Engineer: The target is a bacterial ArsR-type helix-turn-helix domain protein, and the binder is a 76-residue minibinder.

Target sequence: MERHLKGIANHYRIEILILLSKNNKLTLEEIIELIGAHERTVGEHVRRLYLAGLVDKKYRGRYVEHTLSPYGNLFVRFLKLFQNT

Starting binder: SEEELARLFKEAFFDKNYDKFYEAAKEANPGKSEEEIEAIVEKAKDAMFDIVVDLLKEKIKKGFTLEEVEELVKNQ

Predicted starting complex, target first:
């Protein structure tokens, strides 16, 4: 298992979590646009965050809104300690 | 070491907020036993641990000492 690939994945996951702390109720398309990475890459990271319980989904008809779960909110408080360093 | 970083996150952050994680899991999963809720919290911890270890290792590579990281986390 390549540690380099894992580190890159976790970088995007951190960015997504921080994004959702600042922007509530985003669709996947909005997350992709704001992150600025390939659709497949962002989608997989969002899915992994959802499966881990850090991101919640709310279905609004044809689209899905993403928010931080209570776990995600608490975790972002920790992550922000290192955001500007 | 990764073990030291894992202990730092657990002792300085996760354990101090365990009740909040537990209550959030309980609210999200009504009707589950205490053992089932604890397992859900443990799964979320594992996901957070994976991300945190990589983050802290990068900060140490950029010149943070383990002591500086420890102080930053413990003063929250």
């Amino acid at each position: 298992m390549e540690r380099h690939l894992k580190g890159i994945a976790n970088h995007y996951r951190i960015e997504i979590l921080i994004l959702l702390s600042k922007n509530n109720k985003l669709t996947l398309e909005e997350i992709i646009e704001l992150i600025g990475a390939h659709e497949r890459t962002v989608g997989e990271h969002v899915r992994r965050l959802y499966l881990a319980g850090l991101v919640d989904k709310k279905y609004r008809g044809r689209y899905v809104e993403h928010t931080l779960s209570p776990y995600g909110n608490l975790f972002v408080r920790f992550l922000k300690l290192f955001q500007n360093t | 070491s990764e073990e030291e970083l894992a202990r730092l996150f657990k002792e300085a952050f996760f354990d101090k907020n365990y009740d909040k994680f537990y209550e959030a899991a309980k609210e999200a999963n009504p009707g589950k036993s205490e053992e089932e809720i604890e397992a859900i919290v443990e799964k979320a911890k594992d996901a957070m641990f994976d991300i945190v270890v990589d983050l802290l290792k990068e900060k140490i590579k950029k010149g943070f000492t383990l002591e500086e990281v420890e102080e930053l986390v413990k003063n929250q």

Where does it sit?

Analyst: On a mostly helical surface that includes the target's I14, L54, Y71, L74, F75, F78 and F82, along with polar K6, N10 and T85. All structures and binding outcomes here are computed, not measured.

Engineer: Is the binder substitution I51V a predicted upgrade?

Analyst: No, a downgrade. Valine keeps isoleucine's contacts with the target's I14 and F75 and adds R13, but the binder's L55 loses I14. The shorter side chain probably fills the space less well.

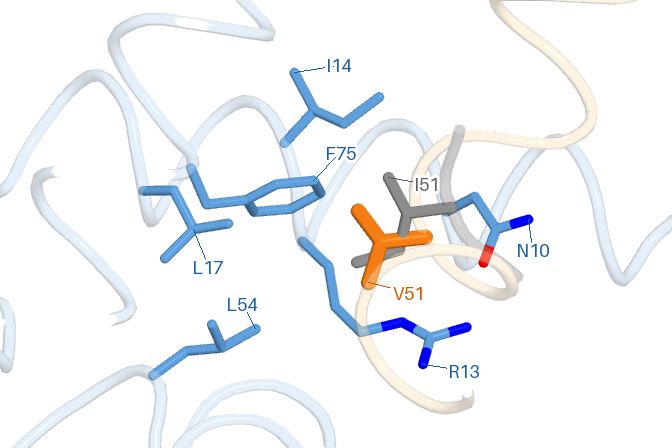
I51V near target residues R13, I14 and F75, with the old side chain gray, the new one orange and the target blue. In every panel, a dashed line is a polar contact in that particular model; a bond that most other predictions lack is treated as absent in the text.

Engineer: Is M48W expected to bind worse?

Analyst: Yes, far worse. Methionine in the second helix lies against the target's L54 and F75. Tryptophan yields no reliable pose, perhaps because its rigid rings cannot fit where a flexible chain does.

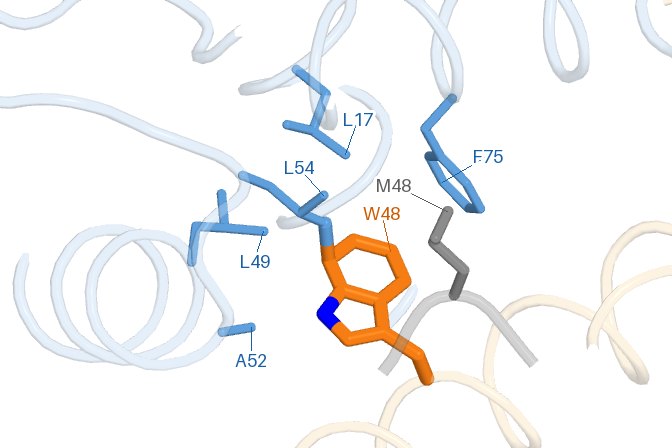
M48W beside target L54 and F75.

Engineer: Does F9I+F13L hurt or help in the predictions?

Analyst: It hurts badly. These first-helix phenylalanines together cover the target's L74, F75 and F78, and the variant cannot be placed confidently. Lost aromatic surface may be why, though neither substitution can be blamed individually.

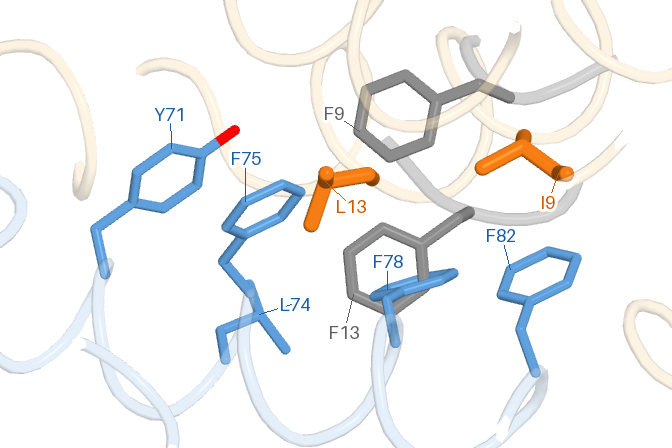
F9I+F13L near target L74, F75 and F78.

Engineer: Is I51Y a predicted upgrade?

Analyst: No, a downgrade, with no dependable pose. Tyrosine may be too bulky for isoleucine's place against the target's I14 and F75.

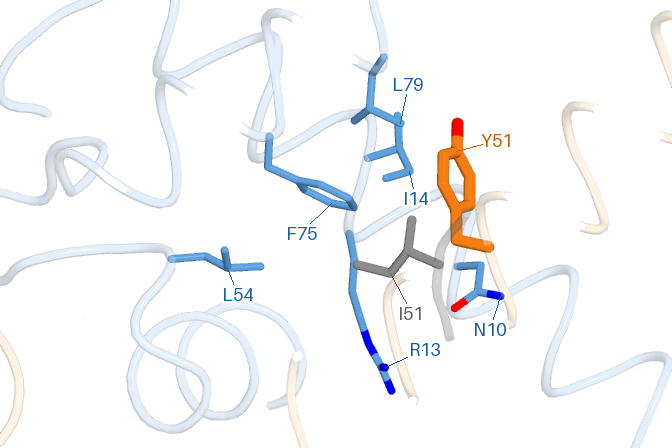
I51Y beside target I14 and F75.

Engineer: Should L72I bind worse?

Analyst: No, the prediction is better, and it becomes the working design. Both side chains touch the target's L81 and F82 from the third helix, so the contacts leave the gain unexplained.

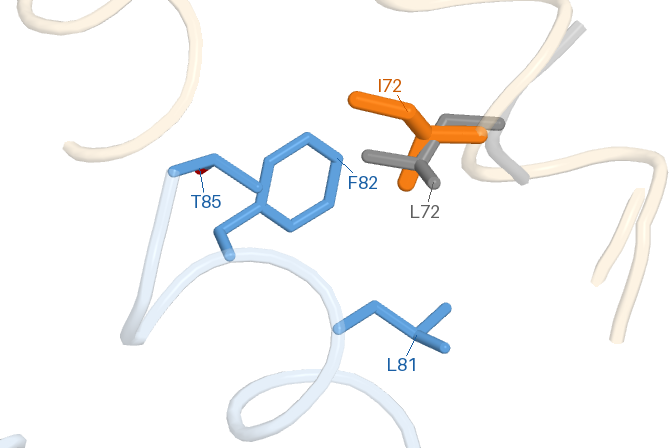
L72I beside target L81 and F82.

Engineer: Does D50Y+V73N hurt or help?

Analyst: Predicted binding suffers greatly, and no credible pose emerges. D50 forms a salt bridge with the target's K6 and a hydrogen bond to N10, while V73 meets its F78 and F82. Removing the charge or putting an amide against those rings could each be costly.

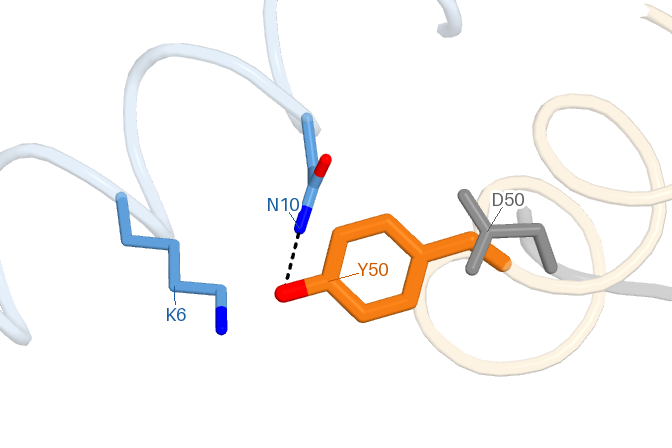
D50Y, from the paired substitution, near target K6 and N10.

Engineer: Is A24Q an upgrade on the working design?

Analyst: No, a predicted downgrade. Glutamine meets the target's P70 and Y71 as alanine does, but hydrogen bonds to the target's Y71, L51 and N10 vanish elsewhere. The longer chain may nudge the binder out of position.

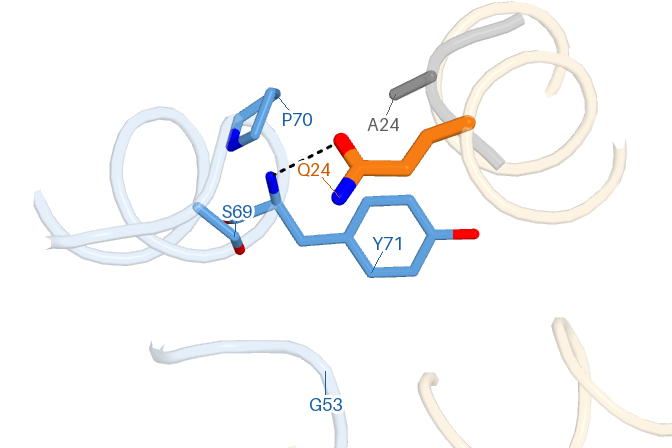
A24Q beside target P70 and Y71.

Engineer: Is V52A expected to bind worse?

Analyst: No, better, and it is carried forward. Alanine retains the target's F75 and F78, while the binder's L55 gains L79 and its L56 gains F78. A smaller residue seems to let the second helix settle closer.

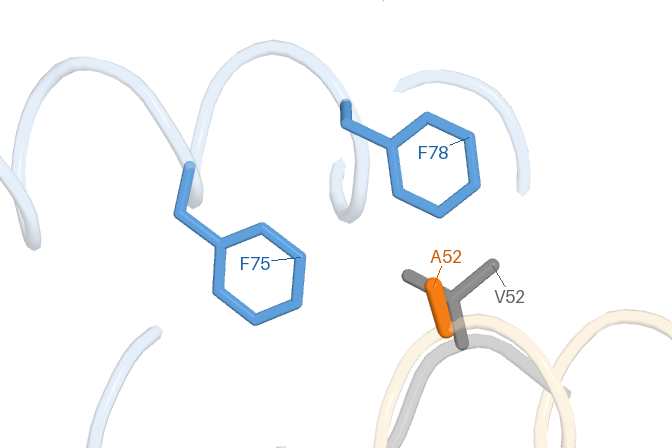
V52A beside target F75 and F78.

Engineer: What about M48E, harm or help?

Analyst: Severe harm is predicted, with no trustworthy pose. Methionine now contacts the target's L54, Y71 and F75, and burying a charge among them is probably expensive.

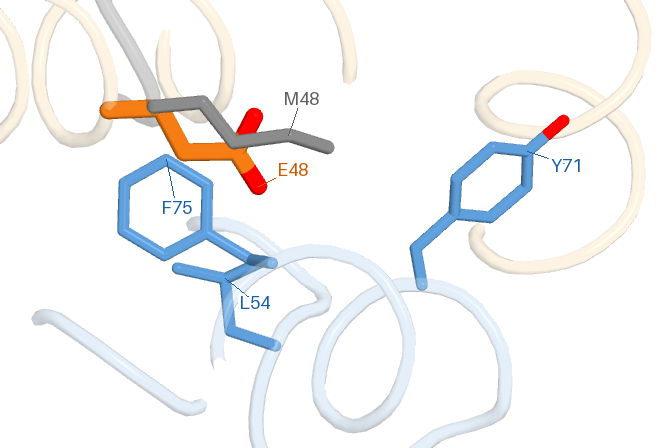
M48E near target L54, Y71 and F75.

Engineer: Is A25D a predicted upgrade?

Analyst: No, a sideways move, so alanine stays. Aspartate still touches the target's Y71, and its hydrogen bond replaces one from the binder's backbone, apparently an even trade.

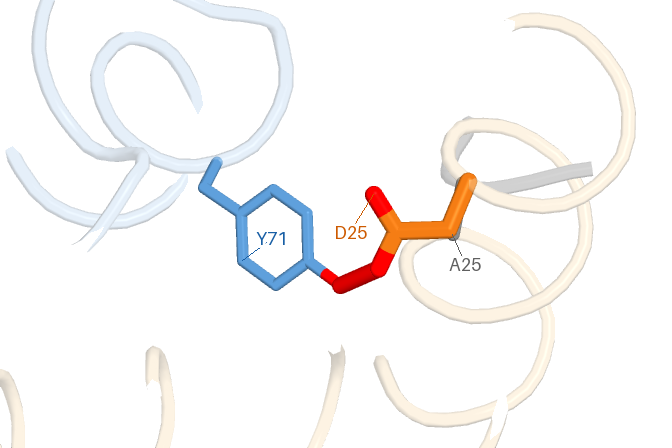
A25D beside target Y71.

Engineer: Is V69W going to bind worse?

Analyst: Yes, far worse in the model. Tryptophan keeps valine's contact with the target's F82, but despite some new contacts elsewhere, the binder's F9 loses F75 and its A25 stops packing against Y71. The bulk may shift the whole binder.

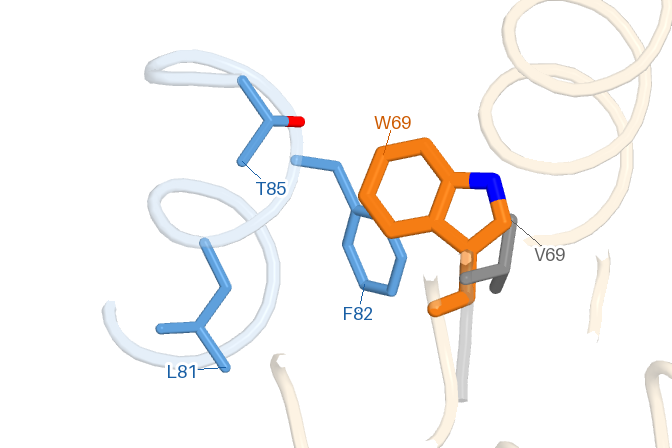
V69W beside target L81, F82 and T85.

Engineer: Does A52L on the binder hurt or help?

Analyst: It hurts predicted binding heavily. Leucine still reaches the target's F75 and F78, but the binder's F9 loses both. With alanine also beating valine, space here looks tight.

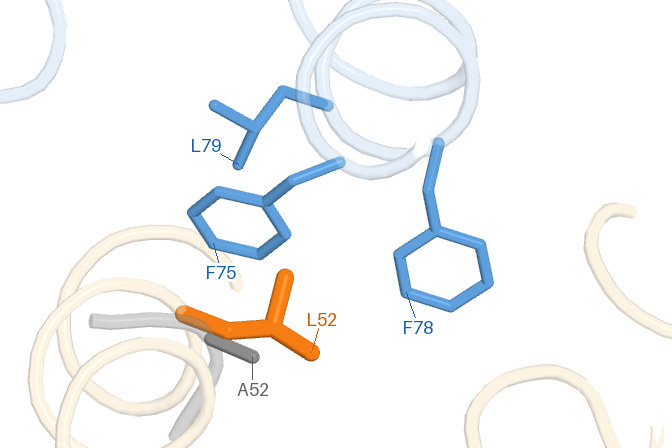
Binder A52L beside target F75 and F78.

Engineer: Is F64M an upgrade?

Analyst: Yes, a predicted upgrade, and it joins the working design. This loop residue trades contact with the target's T85 for F82. Flexible methionine may fit this edge more easily, though the contacts offer only a weak explanation.

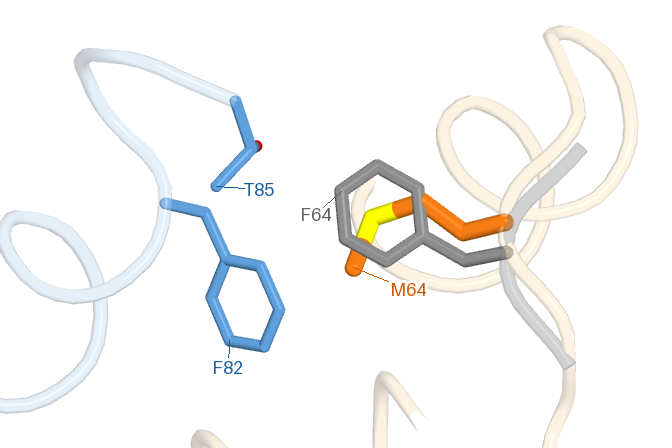
F64M near target F82 and T85.

Engineer: Should L55I bind worse?

Analyst: Yes, it is computed to be far worse. Both isomers touch the target's I14, L79 and F82, but the binder's A52 loses F75 and its D54 loses a salt bridge with K6. Branching next to the backbone may disturb how the helix sits.

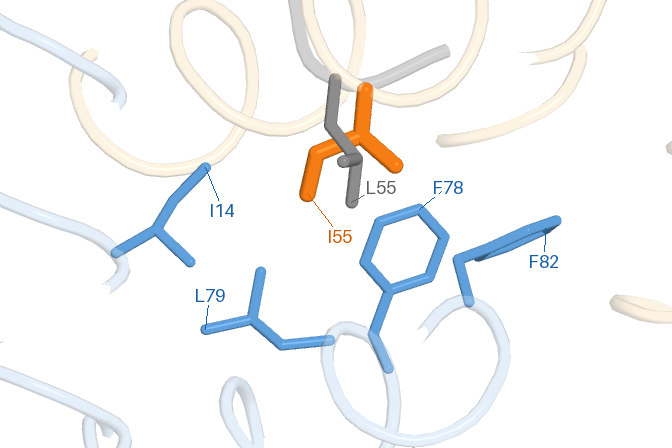
L55I among target I14, L79 and F82.

Engineer: Does F21M+L56M hurt or help?

Analyst: It helps predicted binding, and both are kept. Position 21 retains the target's Y71 but gives up L74, which the binder's N17 picks up. Position 56 stays on the target's F78 and F82, and the binder's M48 gains Y71. Neither substitution can be credited alone.

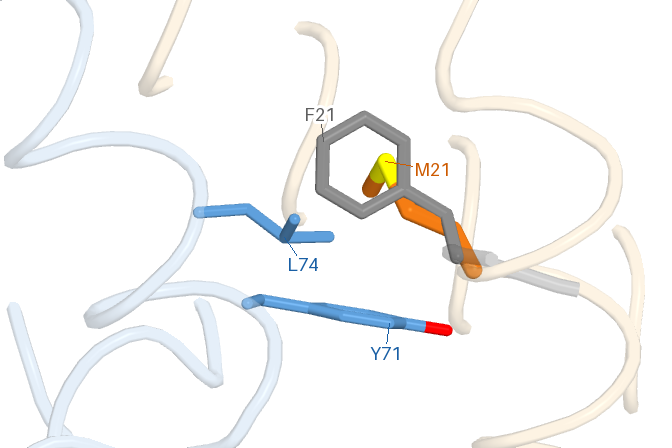
F21M, from the paired substitution, near target Y71 and L74.

Engineer: Is M21F+V73I a predicted upgrade?

Analyst: No, a downgrade. Phenylalanine regains the target's L74 but loses the backbone hydrogen bond to Y71. Isoleucine keeps valine's contacts with the target's F78 and F82, while the binder's M56 loses F82. Either substitution could be responsible.

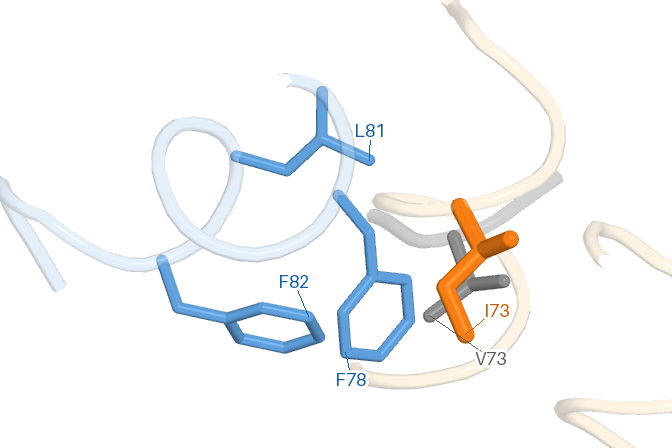
V73I, from the paired substitution, beside target F78 and F82.

Engineer: Is I51G expected to bind worse?

Analyst: Yes, far worse. Glycine loses the target's I14 and only grazes F75, and neighboring links to K6 and N10 break. It probably leaves a cavity and loosens the helix. Since valine and tyrosine also fall short, isoleucine appears well matched.

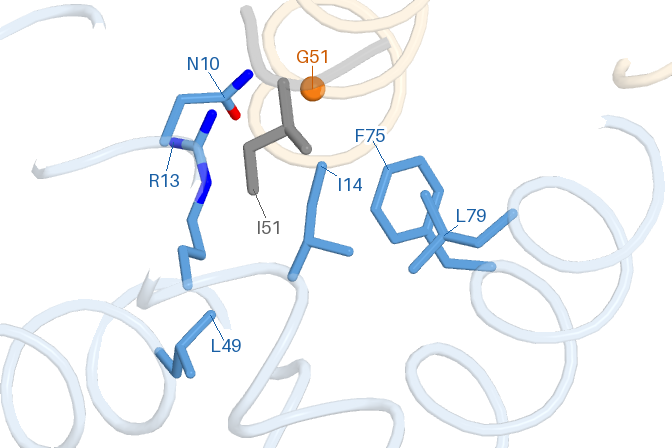
I51G near target I14 and F75.

Engineer: Does K59F hurt or help?

Analyst: It hurts greatly in the predictions, leaving the pose uncertain. Lysine rests against the target's F82 and hydrogen-bonds to T85. Phenylalanine's ring cannot supply that bond, which may explain the drop.

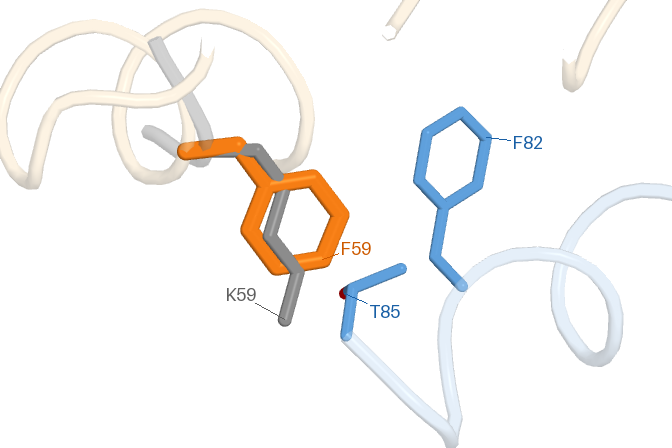
K59F laid onto the earlier design's pose, near target F82 and T85.

Engineer: Is A44G an upgrade?

Analyst: No, a predicted downgrade. Alanine's methyl sits against the target's Y71, whereas glycine merely brushes that ring and the target's A52. Lost packing and a floppier helix are both plausible causes.

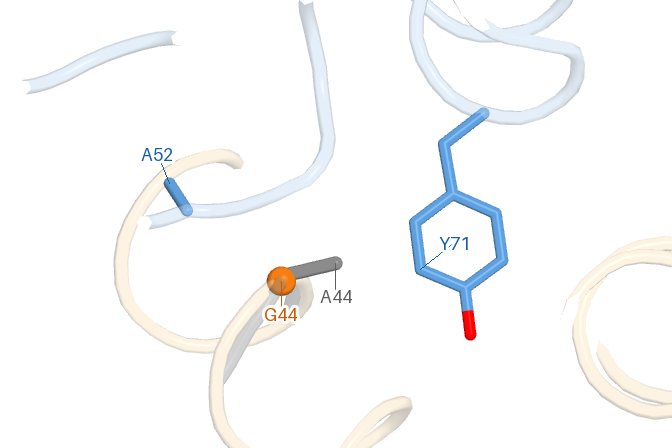
A44G near target A52 and Y71.

Engineer: Which design comes out best overall?

Analyst: The one carrying F21M+V52A+L56M+F64M+L72I. It is predicted to bind far better than the start, with a confidently modelled interface.

Its sequence: SEEELARLFKEAFFDKNYDKMYEAAKEANPGKSEEEIEAIVEKAKDAMFDIAVDLMKEKIKKGMTLEEVEEIVKNQ

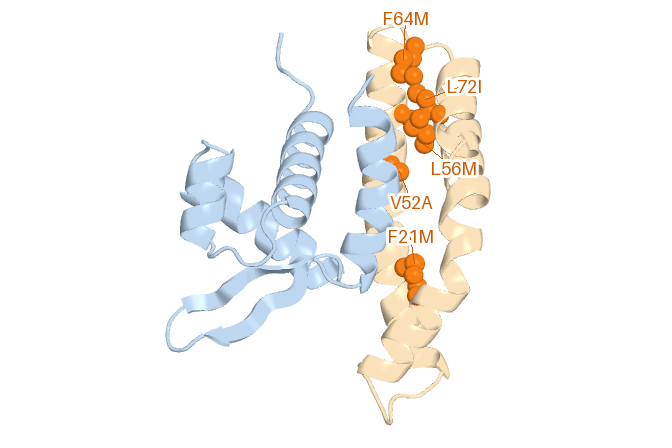
The final complex, with the target pale blue, the binder pale orange and the substituted side chains as orange spheres.

Engineer: So what does this target want from a binder?

Analyst: The predictions favor closely fitted hydrophobic side chains. On the second helix, that means M48 against the target's L54, Y71 and F75, I51 against I14 and F75, and L55 against I14, L79 and F82. Alanine suits binder positions 24, 44 and 52. The binder's F9 and F13 cover the target's F75 and F78, while its V69, I72 and V73 gather around F82. Methionine is favored at binder position 64 and, as a pair, at 21 and 56.

At the edges, the favored design keeps polar partners: its D50 and D54 for the target's K6 and N10, and its K59 for T85. The predictions argue against large rings at binder positions 48, 51, 59 and 69, a charge at 48, added bulk at 24 or 52, isoleucine at 55, and glycine at 44 or 51.